Fitting a nanobody to a DNA repair methyltransferase

How does a binder grip a surface with few side chains to hold? The site on this target, methylated-DNA--protein-cysteine methyltransferase from the Terrabacteria group, combines helices rich in alanine and glycine with loops and charges of both signs. Every statement about binding here is drawn from computed structures, and nothing has been measured.

Target sequence: MDGAGFQGRVAAAVAAIPPGTVSTYGEVAVEAGFTTGASRAVGNVLQRVEGLPWWRVVTASGRLVPGLEERHAQLLRAEGVALSAGRVGLPGARRPASSARPPAGEHR

Starting nanobody: EVQLVESGGGQVETGGSLRLSCQASGSISSIKVIAWFRQRPGKEREFVATIRMSDGSTTYGSSVKGRFTISRDNAKSTVYLQMNSLKPEDTAVYYCYAFERRGGSWGQGTQVTVSS

A model of the two together, with the target as the first chain:
Amino acid sequence: MDGAGFQGRVAAAVAAIPPGTVSTYGEVAVEAGFTTGASRAVGNVLQRVEGLPWWRVVTASGRLVPGLEERHAQLLRAEGVALSAGRVGLPGARRPASSARPPAGEHR
Amino acid sequence: EVQLVESGGGQVETGGSLRLSCQASGSISSIKVIAWFRQRPGKEREFVATIRMSDGSTTYGSSVKGRFTISRDNAKSTVYLQMNSLKPEDTAVYYCYAFERRGGSWGQGTQVTVSS
Repeated sequence: MDGAGFQGRVAAAVAAIPPGTVSTYGEVAVEAGFTTGASRAVGNVLQRVEGLPWWRVVTASGRLVPGLEERHAQLLRAEGVALSAGRVGLPGARRPASSARPPAGEHR
Repeated sequence: EVQLVESGGGQVETGGSLRLSCQASGSISSIKVIAWFRQRPGKEREFVATIRMSDGSTTYGSSVKGRFTISRDNAKSTVYLQMNSLKPEDTAVYYCYAFERRGGSWGQGTQVTVSS
């Protein structure tokens, strides 16, 4: 089993996300049978495999795809997904409210 | 665990139609999604279509949207891929894939050849 096996498992996991819900990149990786360490590779599959509901996948903090935030939000709102401050609210997600600042040099 | 048997491949002229079948057996209650992929000569595998078993929702690859339809017959434990308006570019080995909690299973593949 090669890259097609990974691609197939990730594509199926993304396709299993119900309309009007979201999953994180890490959750997709685990659902596909890998670890959360495969989260970046999930992003690569979403770019390569056309037709997947990519807008249903967000970061662990609920962040949308950088550079595509308006389009991504539009697709999510069309499915009834609520956004707050440009992010999807996730169960168990911990915002860095106590620190209040993003890490220096990282604005993704 | 889960076994998949594809059928319905063959040779057809441009503009023609074929219906592929993917019959699942074994622990089929564990299947969450059934998908079709294809591998054209010299290319990576390409996503074609999915159907989610919980609610029947479907997704299609852009190159086949509007021409191909995935469907299921739960009584026969079978998922179909209806392929209409076939083009030479659709020539490929078509694979059925079942996604389940413990990983996934591929079928053996069925050849589709579309002649001019």

Residues are numbered sequentially along each chain, without an antibody numbering scheme. All changes are in the nanobody. Each mutant is compared with its parent, the best design so far, beginning with a starting sequence that has no reliable modelled pose.

1. What does T59N + F99R, in CDR2 and CDR3 respectively, do to the starting design? Result: The pair is predicted to weaken binding. It exchanges a hydroxyl for an amide and an aromatic ring for a positive charge. Neither design docks convincingly, so contacts cannot explain the difference, and the parent stays.

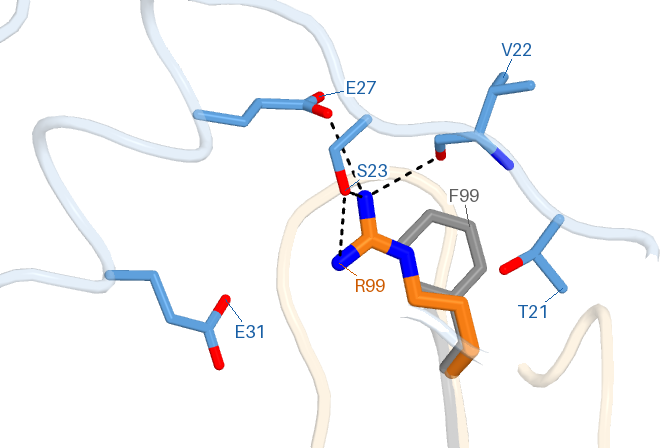
F99R near target S23, E27 and E31, with the old binder overlaid on the new pose (old side chain gray, new orange, target residues blue). Throughout, dashed lines are the polar contacts of just the one model drawn; the text goes by what most predictions agree on, which may be fewer bonds.

2. How does Y97F + G103L, both in CDR3, fare? Result: It is predicted to strengthen binding and becomes the parent. A credible pose appears, with nanobody F97 against target G8 and A12 and nanobody L103 just grazing target R9. A ring without a hydroxyl plausibly suits that small, nonpolar patch, although this mutant cannot separate the two changes.

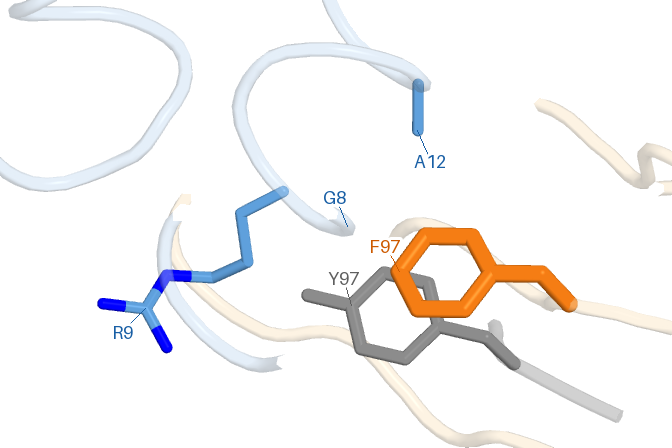
Y97F beside target G8, R9 and A12.

3. What follows from F97H + R102E in CDR3? Result: Binding is predicted to weaken sharply, and the pose becomes uncertain. In the parent, F97 covers target G8 and A12, while R102 forms backbone hydrogen bonds with target R9 and E31. A more polar ring, a reversed charge or both could be responsible. The pair is dropped.

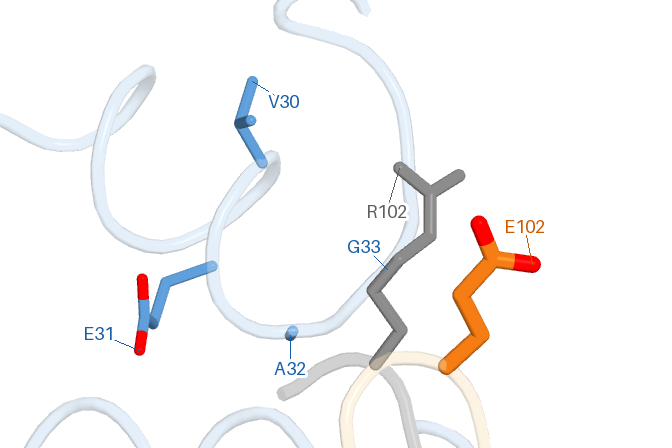
R102E beside target E31, A32 and G33.

4. What about R102W alone? Result: This change is predicted to weaken binding and is not kept. Nanobody R102 lies against target G33 and makes its hydrogen bonds through backbone atoms, yet tryptophan leaves no dependable pose. A flexible, positive side chain may suit the surroundings of target E31 better than a rigid ring.

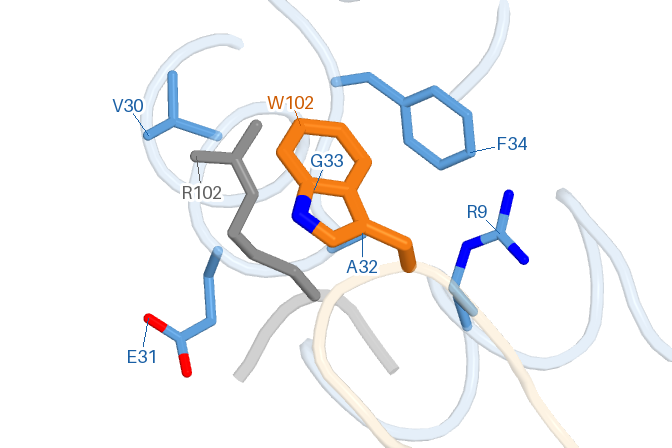
R102W with target R9, E31 and G33.

5. What is the effect of T59D in CDR2? Result: The mutant is predicted to strengthen binding greatly, and it becomes the parent. Threonine touches target P53 and hydrogen-bonds to target R56, whereas aspartate forms a salt bridge with that arginine. Nanobody R52 also gains hydrogen bonds to the backbone of target A15, A16 and I17, while nanobody F47 leaves target P53. The charge pair probably helps seat the whole loop.

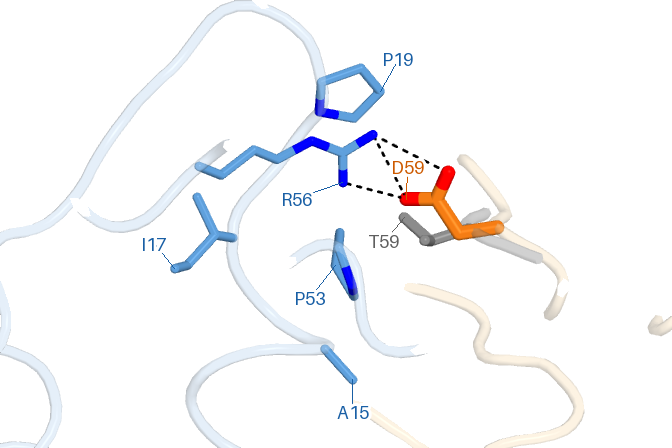
T59D with target A15, I17, P53 and R56.

6. How does V33Y in CDR1 compare? Result: A large weakening of binding is predicted. The parent's valine rests on target A16, but the tyrosine mutant finds no trustworthy pose. A close approach to the helix probably leaves too little room for a ring, and valine stays.

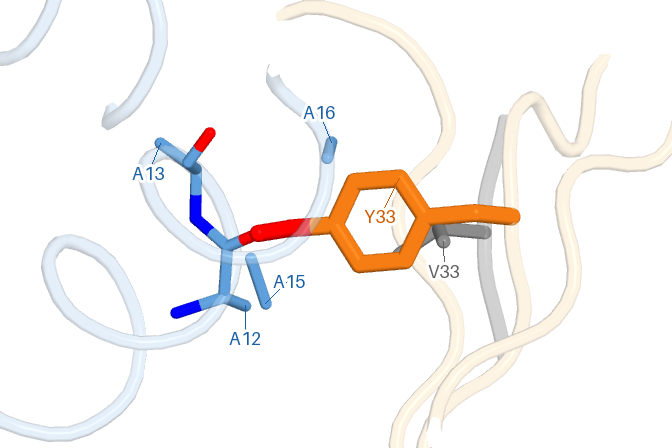
V33Y beside target A12, A15 and A16.

7. What happens with R102E by itself? Result: It is predicted to weaken binding, so arginine stays. Glutamate preserves the backbone hydrogen bond with target E31 and the contact with target G33. However, nanobody F97 loses target G8 and R9, and nanobody F99 loses target A32. A negative charge near target E31 may nudge CDR3 out of place.

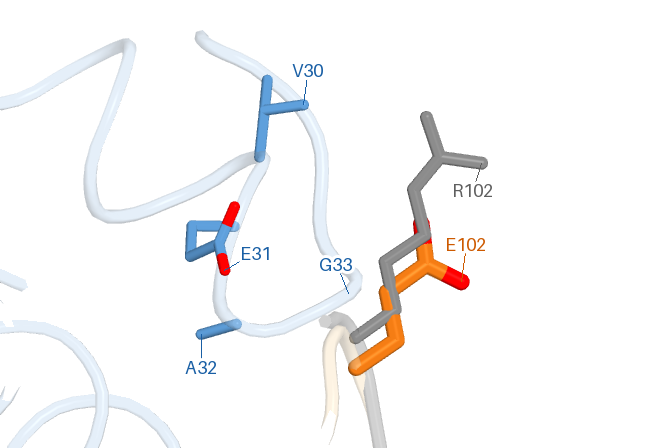
R102E with target V30, E31 and G33.

8. Where does F99S + G104S in CDR3 lead? Result: Binding is predicted to weaken greatly, with no settled pose, and the parent stands. Nanobody F99 covers target A12, A13, E31 and A32, while nanobody G104 only brushes target R9. Serine would shed much of that nonpolar cover, though replacing a flexible glycine may also cost something.

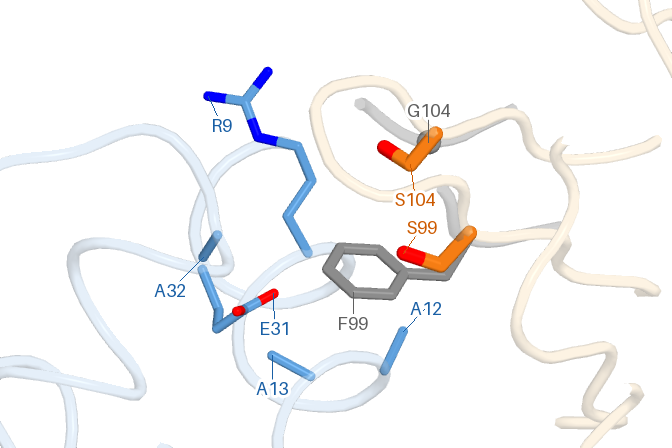
F99S + G104S overlaid on the parent's pose, near target R9, A12, A13 and E31.

9. What does R52L in CDR2 do? Result: The change is predicted to weaken binding severely and is discarded. Arginine hydrogen-bonds to the backbone of target A15, A16 and I17 and touches target P18. Leucine removes a like charge near target R56, but its side chain cannot donate hydrogen bonds, and the model no longer places the nanobody reliably. Those bonds appear to outweigh any repulsion.

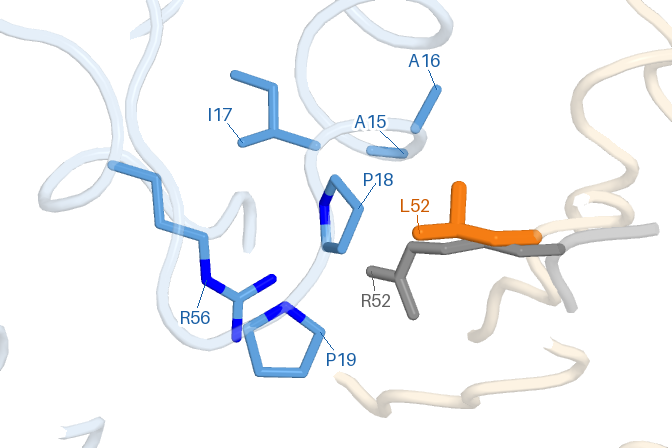
R52L overlaid on the parent's pose, near target A15, A16, I17 and R56.

10. How does F99W + R102N in CDR3 perform? Result: Predicted binding weakens substantially, so neither change is kept. Tryptophan still covers target A12, A13 and E31, trading target A32 for A16. Asparagine keeps the contact with target G33 but loses the backbone bond to target E31, and nanobody R101 loses its salt bridge to that glutamate. Either change might shift the loop.

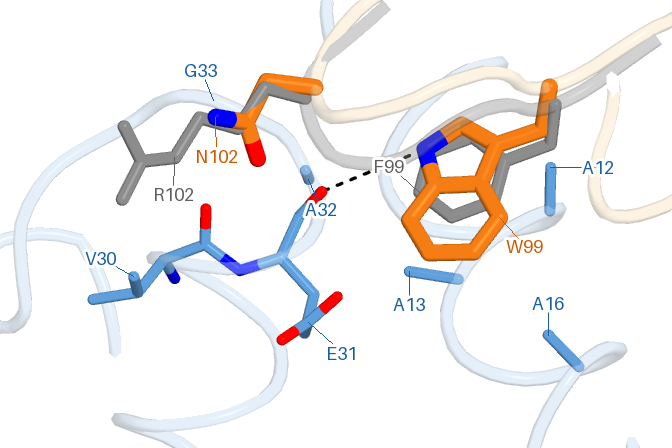
F99W + R102N with target A12, A13, A16, E31 and G33.

11. What comes of F97L + R101I in CDR3? Result: Together they are predicted to weaken binding greatly, leaving the pose unresolved and the parent in place. The mutant gives up both the ring over target G8, R9 and A12 and the arginine paired with target E31. Their separate costs cannot be read from this pair.

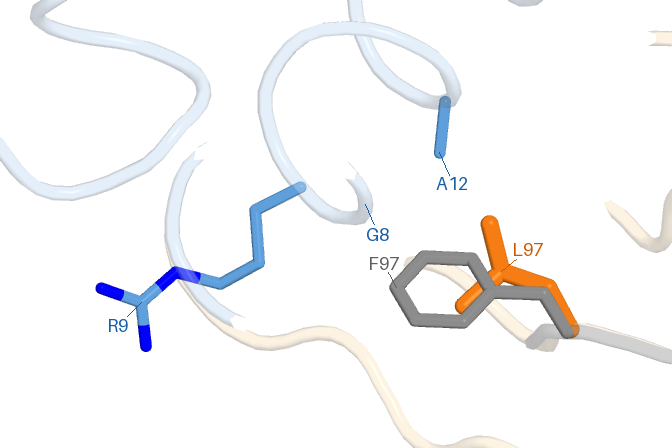
F97L overlaid on the parent's pose, near target G8, R9 and A12.

12. What is the effect of R52D + D59W in CDR2? Result: The prediction is a steep weakening of binding, without a credible pose, and the pair is set aside. Aspartate at 52 might attract target R56, but it cannot donate arginine's hydrogen bonds to the target backbone. Tryptophan at 59 also removes the existing salt bridge to target R56.

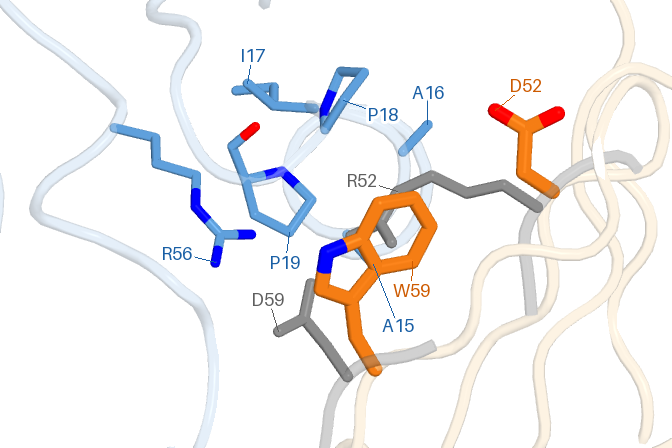
R52D + D59W with target A15, A16, I17 and R56.

13. How about R52G + L103F, in CDR2 and CDR3? Result: This mutant is predicted to weaken binding markedly and is dropped. No reliable pose remains. Glycine removes the side chain that reaches the backbone of target A15 to I17, while phenylalanine enlarges a residue that scarcely meets target R9. Given R52L, losing the arginine may be explanation enough.

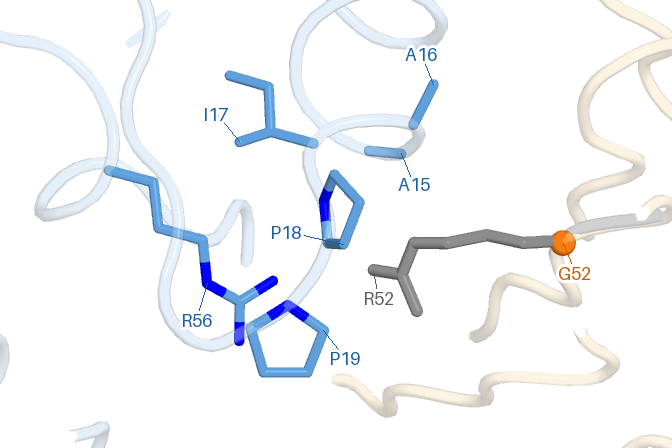
R52G overlaid on the parent's pose, near target A15, A16 and I17.

14. What does V33F + R52I, in CDR1 and CDR2, bring? Result: Binding is predicted to weaken greatly, and the parent is unchanged. A ring replaces the valine on target A16, and a hydrocarbon replaces the arginine bonded to the nearby target backbone. The uncertain pose echoes both V33Y and R52L, so either change could contribute.

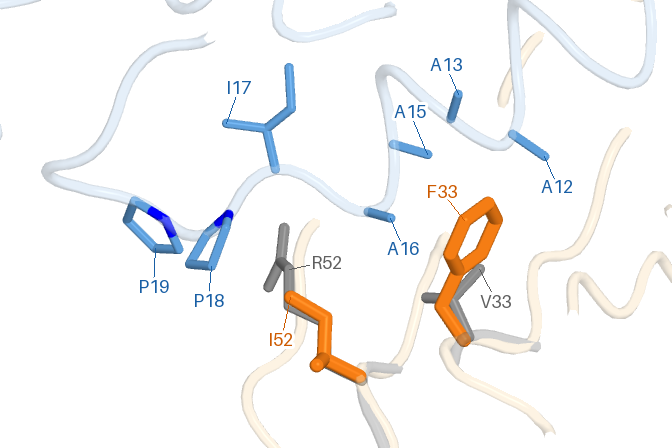
V33F + R52I overlaid on the parent's pose, near target A15, A16 and I17.

15. How does S54A + F99L, in CDR2 and CDR3, fare? Result: The pair is predicted to strengthen binding greatly and is carried forward. Position 54 has no persistent target contact either way. Leucine keeps target A12 and A13, releases target E31 and A32, and reaches target R9. Nanobody R45 gains a backbone hydrogen bond with target E50, while nanobody R101 and R102 lose their salt bridge and backbone bond, respectively, to target E31. Leucine may fit the helix more snugly, but an indirect effect of S54A remains possible.

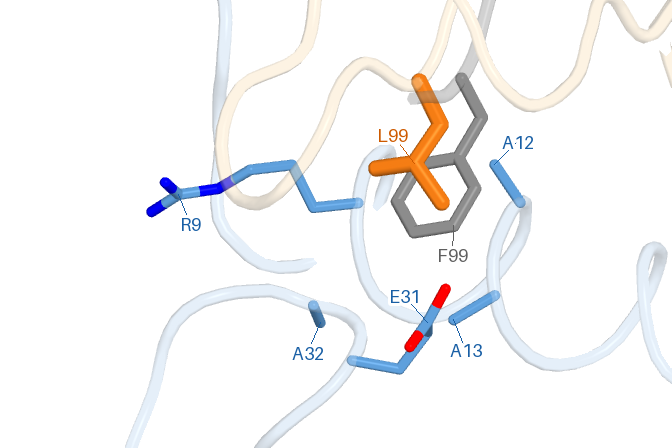
F99L with target R9, A12, A13, E31 and A32.

16. What happens with L103G, which restores the starting residue in CDR3? Result: The reversion is predicted to strengthen binding and becomes the parent. Both residues only skim target R9. Nanobody R52 loses its hydrogen bond to target A15, and nanobody R102 its bond to target R9, so the contacts do not explain the gain. Glycine may let the loop relax.

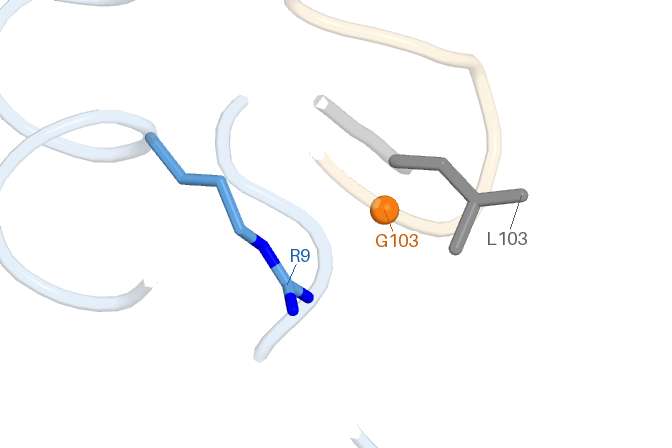
L103G beside target R9.

17. What does F97L do alone? Result: It is predicted to weaken binding sharply, and phenylalanine stays. The ring spans target G8, R9 and A12, whereas leucine reaches only G8. Nanobody L99 also loses target R9, and nanobody K32 loses its hydrogen bond to the backbone of target E31. Nonpolar character alone seems insufficient without the broad, flat face.

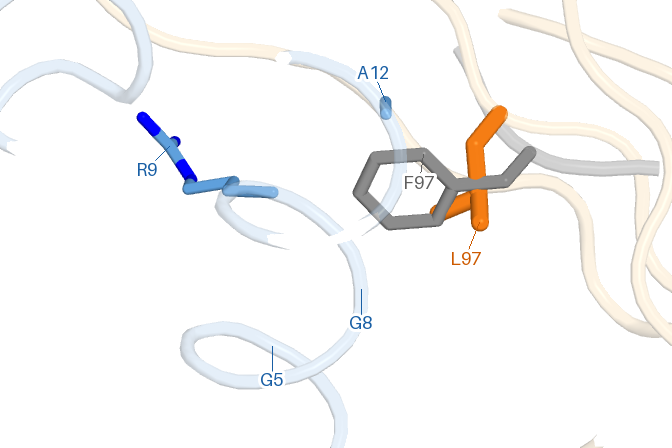
F97L with target G5, G8, R9 and A12.

18. What follows from F97Y + G104V in CDR3? Result: A large weakening of binding is predicted, with no dependable pose, and the pair is not kept. Tyrosine adds a hydroxyl to the ring on target G8, R9 and A12, and valine adds bulk where glycine grazes target R9. A poorly accommodated hydroxyl or a stiffer loop could be the cause.

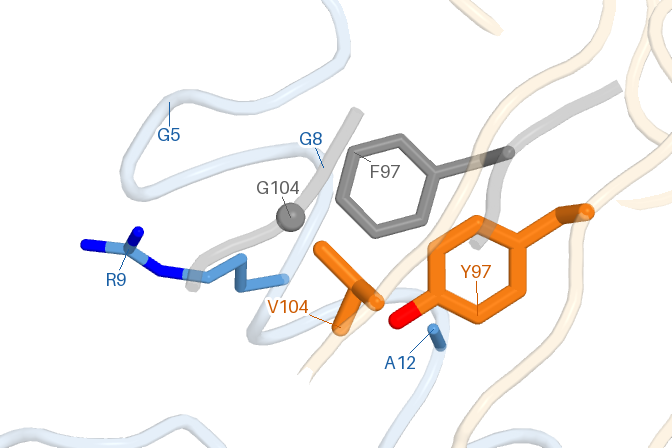
F97Y + G104V with target G5, G8, R9 and A12.

The best design overall is mutant 16, which carries S54A + T59D + Y97F + F99L. It is predicted to strengthen binding greatly over the start, and its interface is modelled with confidence.

Final nanobody: EVQLVESGGGQVETGGSLRLSCQASGSISSIKVIAWFRQRPGKEREFVATIRMADGSTDYGSSVKGRFTISRDNAKSTVYLQMNSLKPEDTAVYYCFALERRGGSWGQGTQVTVSS

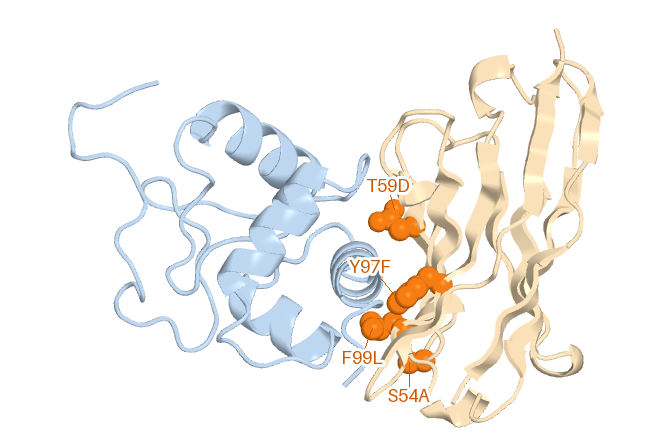
The final complex, with the target pale blue, the nanobody pale orange and side chains that differ from the start as orange spheres.

What does this target want from a binder? The predictions favor closely fitted nonpolar side chains on its alanine-rich helix: phenylalanine at nanobody position 97 over target G8, R9 and A12, leucine at 99 over target R9, A12 and A13, and a compact valine at 33 on target A16. Beside these, they favor arginine at 52 to hydrogen-bond with the backbone of target A16 and I17, and aspartate at 59 to pair with target R56. Arginine at 102 and glycine at 103 are also preferred, though neither is a main contact in the final model.

Other modelled contacts come from positions never varied. Nanobody K32 pairs with target E31, and framework R40 and E44 pair with target E50 and R48, respectively. Nanobody F37, F47, T50 and W106 add packing, while the backbones of nanobody R45 and F47 hydrogen-bond with target E50.

The predictions argue against rings at nanobody position 33, any of the tested replacements for arginine at 52, and glutamate or tryptophan at 102. They disfavor leucine at 97 as well. Polar rings at 97, polar residues or tryptophan at 99, and replacements for glycine at 104 also look unfavorable, though these are tested only alongside other changes.